Biochemist: Which surface of the target does this minibinder cover? The target is a polymerase nucleotidyl transferase domain-containing protein from Bacteroidota.

Target sequence: MANRKEILLKIKKTVSELDPEARIILFGSRARGDHGKESDWDLLRLTSIPATEENKKNLRYRLLDIELETEQAISTLIHHHDHWEKYSLTPLYNVIEEEGIEV

Starting binder: MSPEARAQYARYVEKKGRTLFKRVEFAPSDLRQVRKDFLEGRLSEDRARDLIVEIIIDLRDDFIQFLIDVIDYAERLEERERERRAQ

In silico complex, binder last:
Amino acid sequence: MANRKEILLKIKKTVSELDPEARIILFGSRARGDHGKESDWDLLRLTSIPATEENKKNLRYRLLDIELETEQAISTLIHHHDHWEKYSLTPLYNVIEEEGIEV
Amino acid sequence: MSPEARAQYARYVEKKGRTLFKRVEFAPSDLRQVRKDFLEGRLSEDRARDLIVEIIIDLRDDFIQFLIDVIDYAERLEERERERRAQ
Repeated sequence: MANRKEILLKIKKTVSELDPEARIILFGSRARGDHGKESDWDLLRLTSIPATEENKKNLRYRLLDIELETEQAISTLIHHHDHWEKYSLTPLYNVIEEEGIEV
Repeated sequence: MSPEARAQYARYVEKKGRTLFKRVEFAPSDLRQVRKDFLEGRLSEDRARDLIVEIIIDLRDDFIQFLIDVIDYAERLEERERERRAQ
């Protein structure tokens, strides 16, 4: 089973091929360090390209191969970087700001 | 699909479902905060409406994506099994 650093590197490489200026932020139990073996990977992706349905599909397809290879589940929350700040009042935004680790 | 692949698929679906559920659970607290900020004058009606719509659309998209993910994973897992047997 691939380790955390290896999995995040694969994800970063894949995202960068589609959106070189995107930011990826790991959050949730794997960011906190209180995860179990079966924990999923929670990622916020702040895009620099438009977050169109086509662009989202292209990334999902590429991440599927990583999920199969590593037997991990990878889930992404996707927003354009300009739009993310409107969520600043929400508990979800604040959890990610507090515990998130930039990849 | 082999018993091993079925077990792998079941674990994947469970992991994805847990993530979906965790995101759904944020929605009530997110919406409650929007209501509070609107009633206390920190958000205009238009901004509050837009944020509520976005929260709900994110939920819809999460459910749709869960279905697509589990369907695509099953198809790709079966394909990889066939490729291995053909080797």

Structural biologist: Two binder helices cover acidic loops, exposed strands and hydrophobic helical patches. Every structure and change in binding here is computed rather than measured. Each mutant alters the parent, meaning the best binder so far.

Biochemist: Would I regret ordering methionine in place of Lys15, alanine in place of Ser29 and leucine in place of Arg80?

Structural biologist: Lys15 pairs with target Glu38, Ser29 grazes target Pro91 and Arg80 hydrogen-bonds to target Leu68's backbone. Not really; predicted binding is about unchanged, so the parent stays. Methionine lies against target Glu38, Gln72 and Ala73, and packing may offset the lost polar bonds.

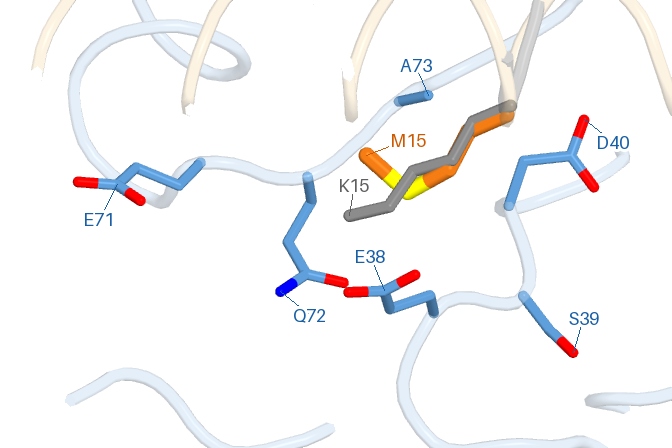
Methionine (orange) in place of Lys15 (gray), with target residues including Glu38, Gln72 and Ala73 in blue. Only one of the repeated predictions is pictured each time, with dashes for its possible hydrogen bonds; the description keeps to bonds found in a majority of the models.

Biochemist: What happens with leucine in place of Asp37, lysine in place of Tyr73 and glutamate in place of Leu77?

Structural biologist: Asp37 brushes target Leu89, Tyr73 covers target Leu64, Glu67 and Leu68, and binder Leu77 also meets that Leu68. Predicted binding falls sharply. No reliable bound arrangement emerges, possibly because charges now face a hydrophobic patch.

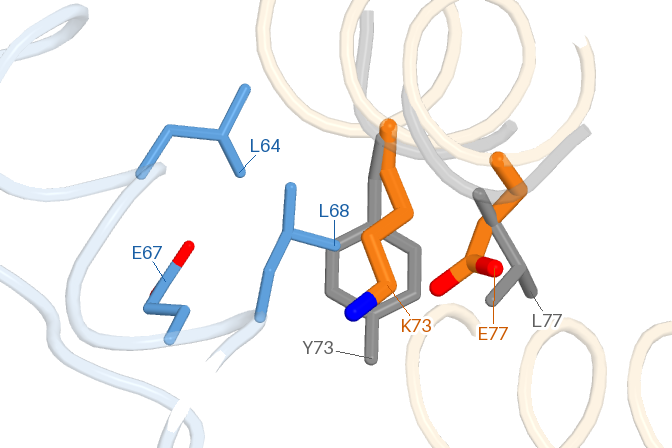
Lysine in place of Tyr73 and glutamate in place of Leu77, with target Leu64, Glu67 and Leu68.

Biochemist: Which way would binding move with glutamate in place of Lys22 and glutamine in place of Asp30?

Structural biologist: Lys22 pairs with target Asp42; Asp30 touches target Thr90 and Pro91 and hydrogen-bonds to target Leu92's backbone. Probably nowhere; the prediction stays flat. Glutamate faces a like charge and glutamine keeps only the proline contact, so the contacts don't explain this tolerance.

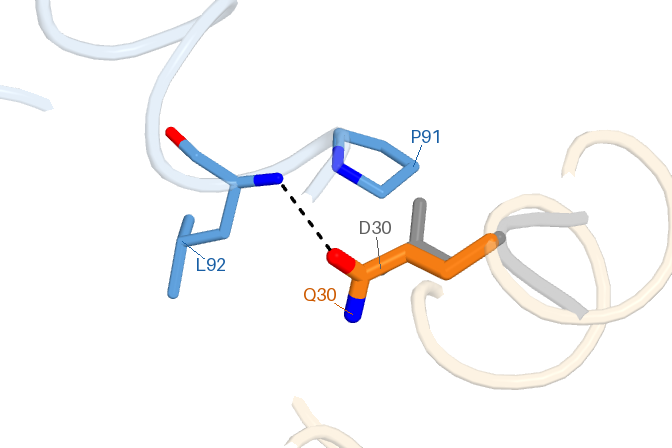
Glutamine in place of Asp30, old binder overlaid on the new pose, with target Pro91 and Leu92.

Biochemist: Would I regret serine in place of Asp58, tyrosine in place of Gln65 and isoleucine in place of Tyr73?

Structural biologist: Asp58 hydrogen-bonds to target His79 and Tyr87, Gln65 touches target Arg60, and Tyr73 covers the leucine patch. Probably; predicted binding gets far worse. The binder cannot be reliably placed, so contacts cannot apportion blame.

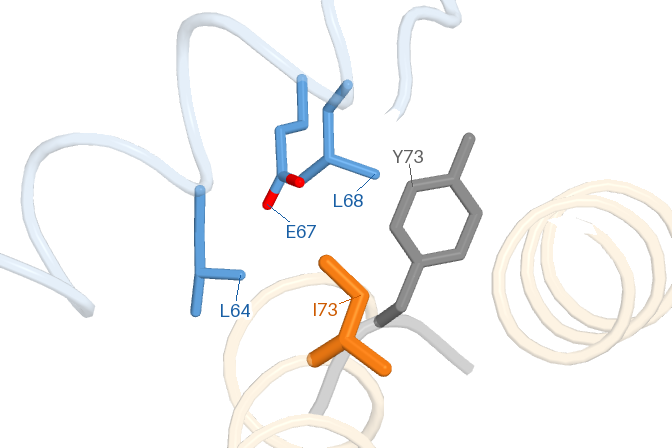
Isoleucine in place of Tyr73, with target Leu64, Glu67 and Leu68.

Biochemist: I'm planning leucine in place of Phe26 and isoleucine in place of Gln33. What happens?

Structural biologist: Phe26 rests on target Leu92 and Val95, and Gln33 on target Leu89 and Pro91. Modelled binding decreases. Leucine hardly reaches target Leu92, isoleucine keeps only the proline, and binder Asp30 and Asp58 lose hydrogen bonds. The patch probably ends up less well covered.

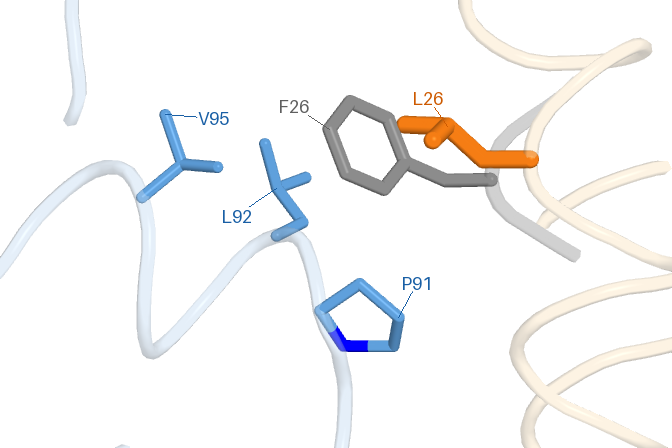
Leucine in place of Phe26, with target Pro91, Leu92 and Val95.

Biochemist: Suppose the parent acquires alanine in place of Ser29, aspartate in place of Gln65 and asparagine in place of Ile68. Which way does binding go?

Structural biologist: Ser29 grazes target Pro91, Gln65 touches target Arg60, and Ile68 has no stable partner. Upward, by prediction, making this the new parent. Alanine settles on the proline, while aspartate forms a salt bridge with the arginine and asparagine brushes it. The charge pairing plausibly helps, though it isn't isolated.

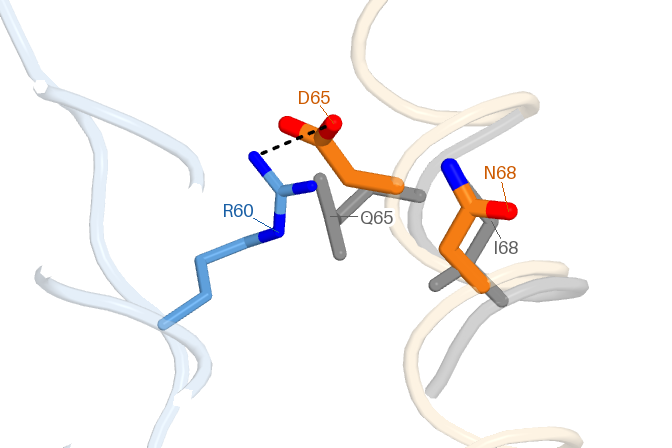
Aspartate in place of Gln65 and asparagine in place of Ile68, with target Arg60.

Biochemist: Would I regret ordering glutamine in place of Lys15 and phenylalanine in place of Asp30?

Structural biologist: Lys15 hydrogen-bonds to the target backbone at Glu71, and Asp30 does so at Leu92. Probably; computed binding weakens. Glutamine switches to target Glu38's backbone, and phenylalanine touches only target Thr90. Binder Phe26 and Gln33 also lose contacts, suggesting that the ring disturbs its neighbours.

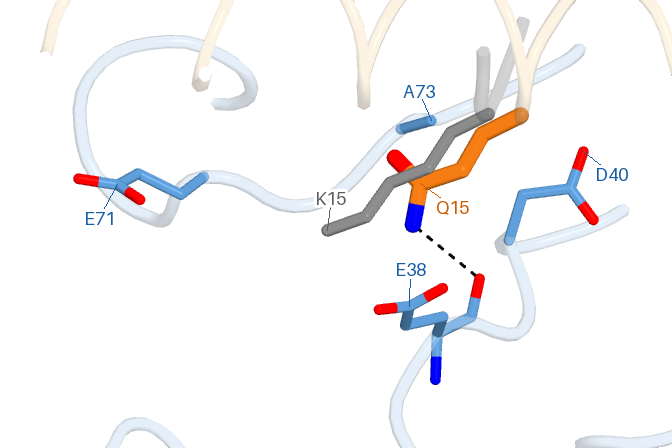
Glutamine in place of Lys15, with target Glu38, Glu71 and Ala73.

Biochemist: What follows from leucine in place of both Lys22 and Arg23, plus methionine in place of Phe26?

Structural biologist: Lys22 pairs with target Asp40 and Asp42, Arg23 touches target Leu77, and Phe26 covers target Pro91, Leu92 and Val95. Predicted binding drops. Leu23 keeps its contact, but the lysine's salt bridges vanish and methionine misses the valine. Either loss could matter.

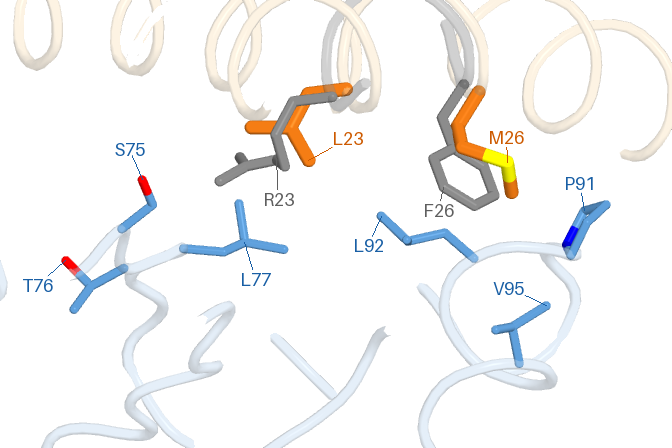
Methionine in place of Phe26 and leucine in place of Arg23, with target Leu77, Pro91, Leu92 and Val95.

Biochemist: Where would binding go with alanine in place of Arg18 and arginine in place of Gln33?

Structural biologist: Arg18 bonds to target Asp40 and the target backbone at Glu38; Gln33 lies on target Leu89 and Pro91. It is expected to stay level. Alanine loses contact, but the new arginine hydrogen-bonds to target Leu89's backbone, perhaps compensating.

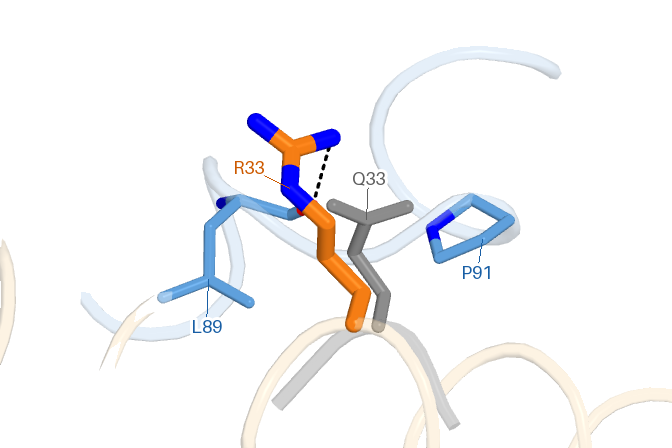
Arginine in place of Gln33, with target Leu89 and Pro91.

Biochemist: Is arginine in place of Glu14, with threonine in place of Gly17, an order I'd regret?

Structural biologist: Neither old residue touches the target consistently. No, predicted binding improves, and this becomes the parent. The new residues make no lasting contact either, though binder Lys15 regains packing against target Glu38. Arginine may suit the acidic surroundings, and replacing glycine may steady the helix.

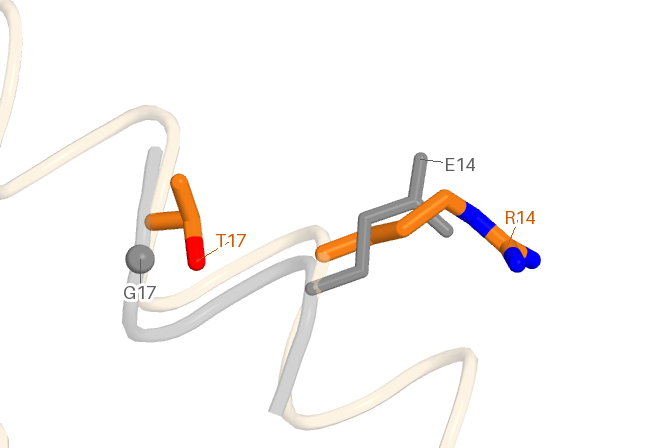
Arginine in place of Glu14 and threonine in place of Gly17, with no target residue near enough to draw.

Biochemist: I'm planning asparagine in place of Arg11, lysine in place of Asn68 and histidine in place of Arg80. What happens?

Structural biologist: Arg11 pairs with target Glu71, Asn68 touches target Arg60, and Arg80 touches target Leu68. Modelled binding stays put. Lysine gains a salt bridge to target Glu53, perhaps balancing those lost by binder positions 11 and 15, while histidine keeps the leucine contact.

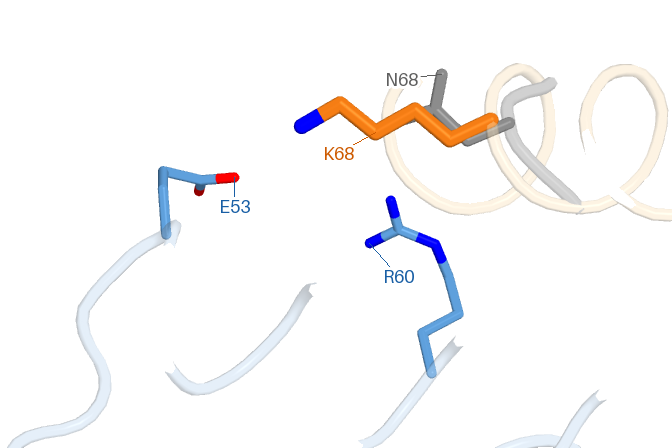
Lysine in place of Asn68, with target Glu53 and Arg60.

Biochemist: If the parent acquires arginine in place of Phe26 and tryptophan in place of Tyr73, which way does binding move?

Structural biologist: Phe26 covers target Pro91, Leu92 and Val95, and Tyr73 covers target Leu64, Glu67 and Leu68. Steeply downward, in the prediction. Arginine retains only target Leu92, tryptophan misses target Glu67, and binder Arg76 comes off the leucines. Disturbing both hydrophobic patches is the likely cost.

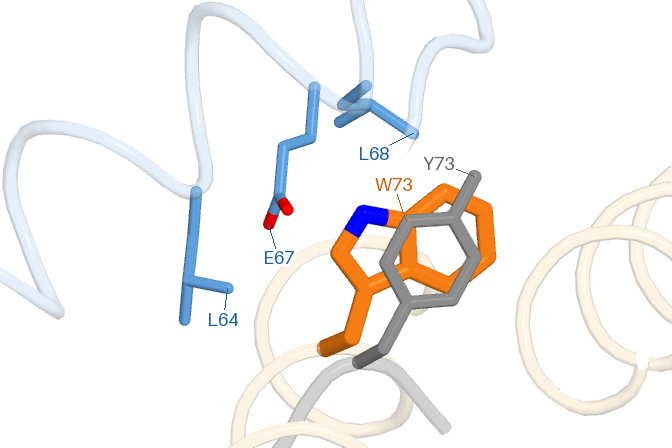
Tryptophan in place of Tyr73, with target Leu64, Glu67 and Leu68.

Biochemist: Would I regret asparagine in place of Asp30, with phenylalanine in place of both Leu43 and Leu77?

Structural biologist: Asp30 bonds to target Leu92's backbone, Leu43 touches target Leu89, and binder Leu77 grazes target Leu68. Probably; computed binding worsens. Both rings find the same partners, but asparagine loses the backbone bond and binder Phe26 loses target Val95. Glutamine earlier dropped that bond without evident cost, so it may not be the whole explanation.

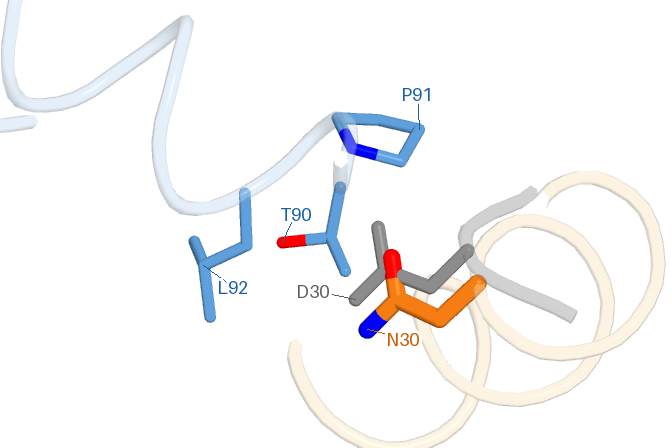
Asparagine in place of Asp30, with target Thr90, Pro91 and Leu92.

Biochemist: What happens if I introduce leucine in place of Ala29 and alanine in place of Asp72?

Structural biologist: Ala29 now only brushes target Pro91, and Asp72 pairs with target Arg60. Predicted binding holds steady. Leucine sits more fully on the proline, possibly making up for the lost salt bridge.

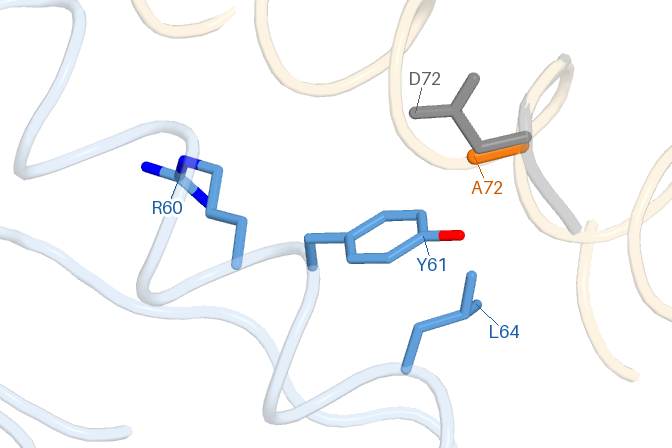
Alanine in place of Asp72, with target Arg60, Tyr61 and Leu64.

Biochemist: Imagine methionine in place of Lys15 and glycine in place of Glu54. Which direction?

Structural biologist: Lys15 contacts target Glu38, Glu71 and Ala73, while Glu54 skims target Lys86 and Tyr87. Upward in the model, giving a new parent. Methionine lies across target Glu38, Gln72 and Ala73, and binder Arg14 and Arg18 take over pairing with that glutamate. An earlier mutant with this methionine was neutral, so Arg14 or Gly54 may make the difference.

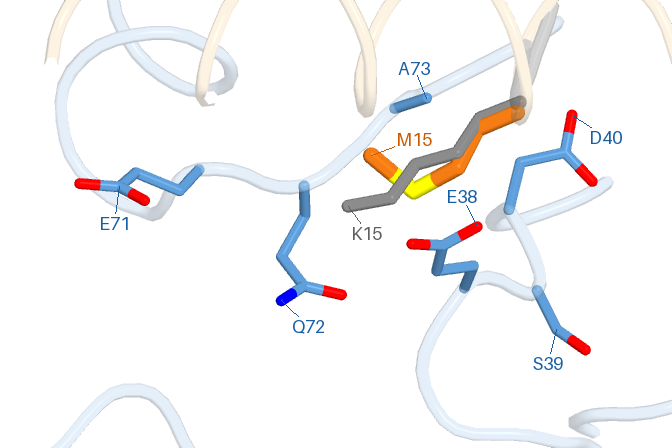
Methionine in place of Lys15, with target Glu38, Gln72 and Ala73.

Biochemist: Would I regret ordering arginine in place of Gln8 and glutamate in place of Arg42?

Structural biologist: Gln8 touches target Glu71; Arg42, in the binder's loop, has no regular partner. Not really; predicted binding is much the same. Arginine adds a hydrogen bond to target Leu68's backbone, perhaps too exposed to count for much, and glutamate stays unengaged.

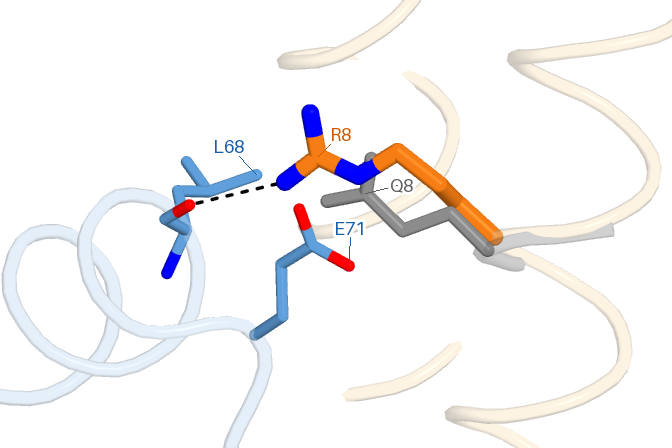
Arginine in place of Gln8, with target Leu68 and Glu71.

Biochemist: I'm planning threonine in place of Lys22 and alanine in place of Gly54. What does binding do?

Structural biologist: Lys22 pairs with target Asp42, and Gly54 grazes target Tyr87. Computed binding stays put. Threonine loses the salt bridge, while alanine meets the tyrosine and binder Asp58 regains its hydrogen bond there, possibly an even trade.

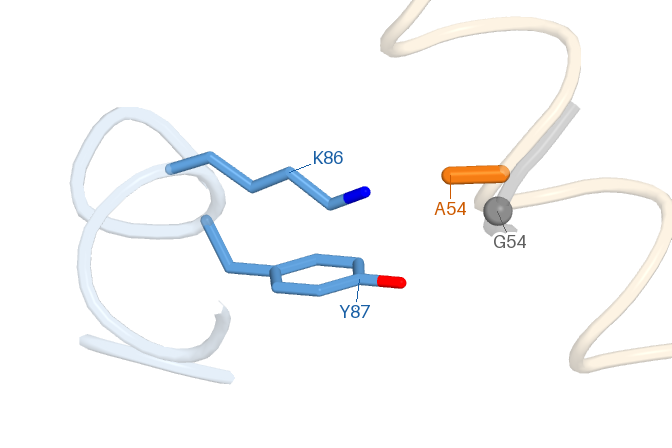
Alanine in place of Gly54, with target Lys86 and Tyr87.

Biochemist: Which way would glycine in place of Arg18 and arginine in place of Asn68 move binding?

Structural biologist: Arg18 pairs with target Glu38, and Asn68 touches target Arg60. Probably nowhere; the prediction is flat. Glycine loses contact, and the new arginine lies against target Arg60 despite their like charges. Nearby binder acids may soften that repulsion.

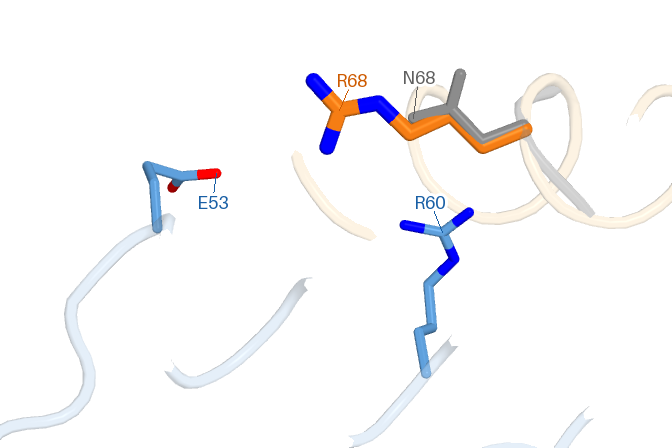
Arginine in place of Asn68, with target Glu53 and Arg60.

Biochemist: Which binder comes out best overall?

Structural biologist: The parent carrying Arg14, Met15, Thr17, Ala29, Gly54, Asp65 and Asn68, predicted to bind far better than the start.

Final binder: MSPEARAQYARYVRMKTRTLFKRVEFAPADLRQVRKDFLEGRLSEDRARDLIVGIIIDLRDDFIDFLNDVIDYAERLEERERERRAQ

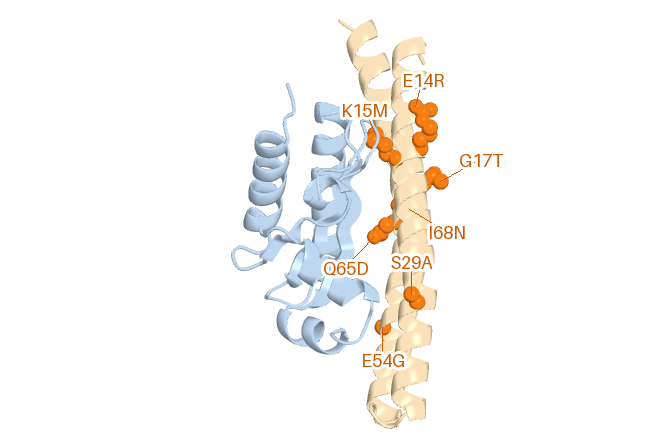
The final complex, target pale blue and binder pale orange, with side chains that differ from the start as orange spheres.

Biochemist: So what does this target want from a binder?

Structural biologist: The predictions favor aromatic anchors: Phe26 on target Leu92 and Val95, and Tyr73, supported by Arg76 and Leu77, on target Leu64 and Leu68. They also favor keeping Asp30 at target Leu92's backbone and Asp58 at target His79.

Around these, they favor complementary charge. Binder Arg11, Arg14, Lys16 and Arg18 face target Glu38, Glu67 and Glu71, with Met15 packing among them. Acids face target Arg60, although in the final model binder Asp69 and Asp72 make those salt bridges rather than binder Asp65.

Binder positions 8, 18, 29, 68 and 80 appear tolerant. The predictions argue against replacing either anchor or putting new charges on the hydrophobic patches. Every mutant altering Phe26 or Tyr73 is predicted to bind worse, though each carries other mutations too.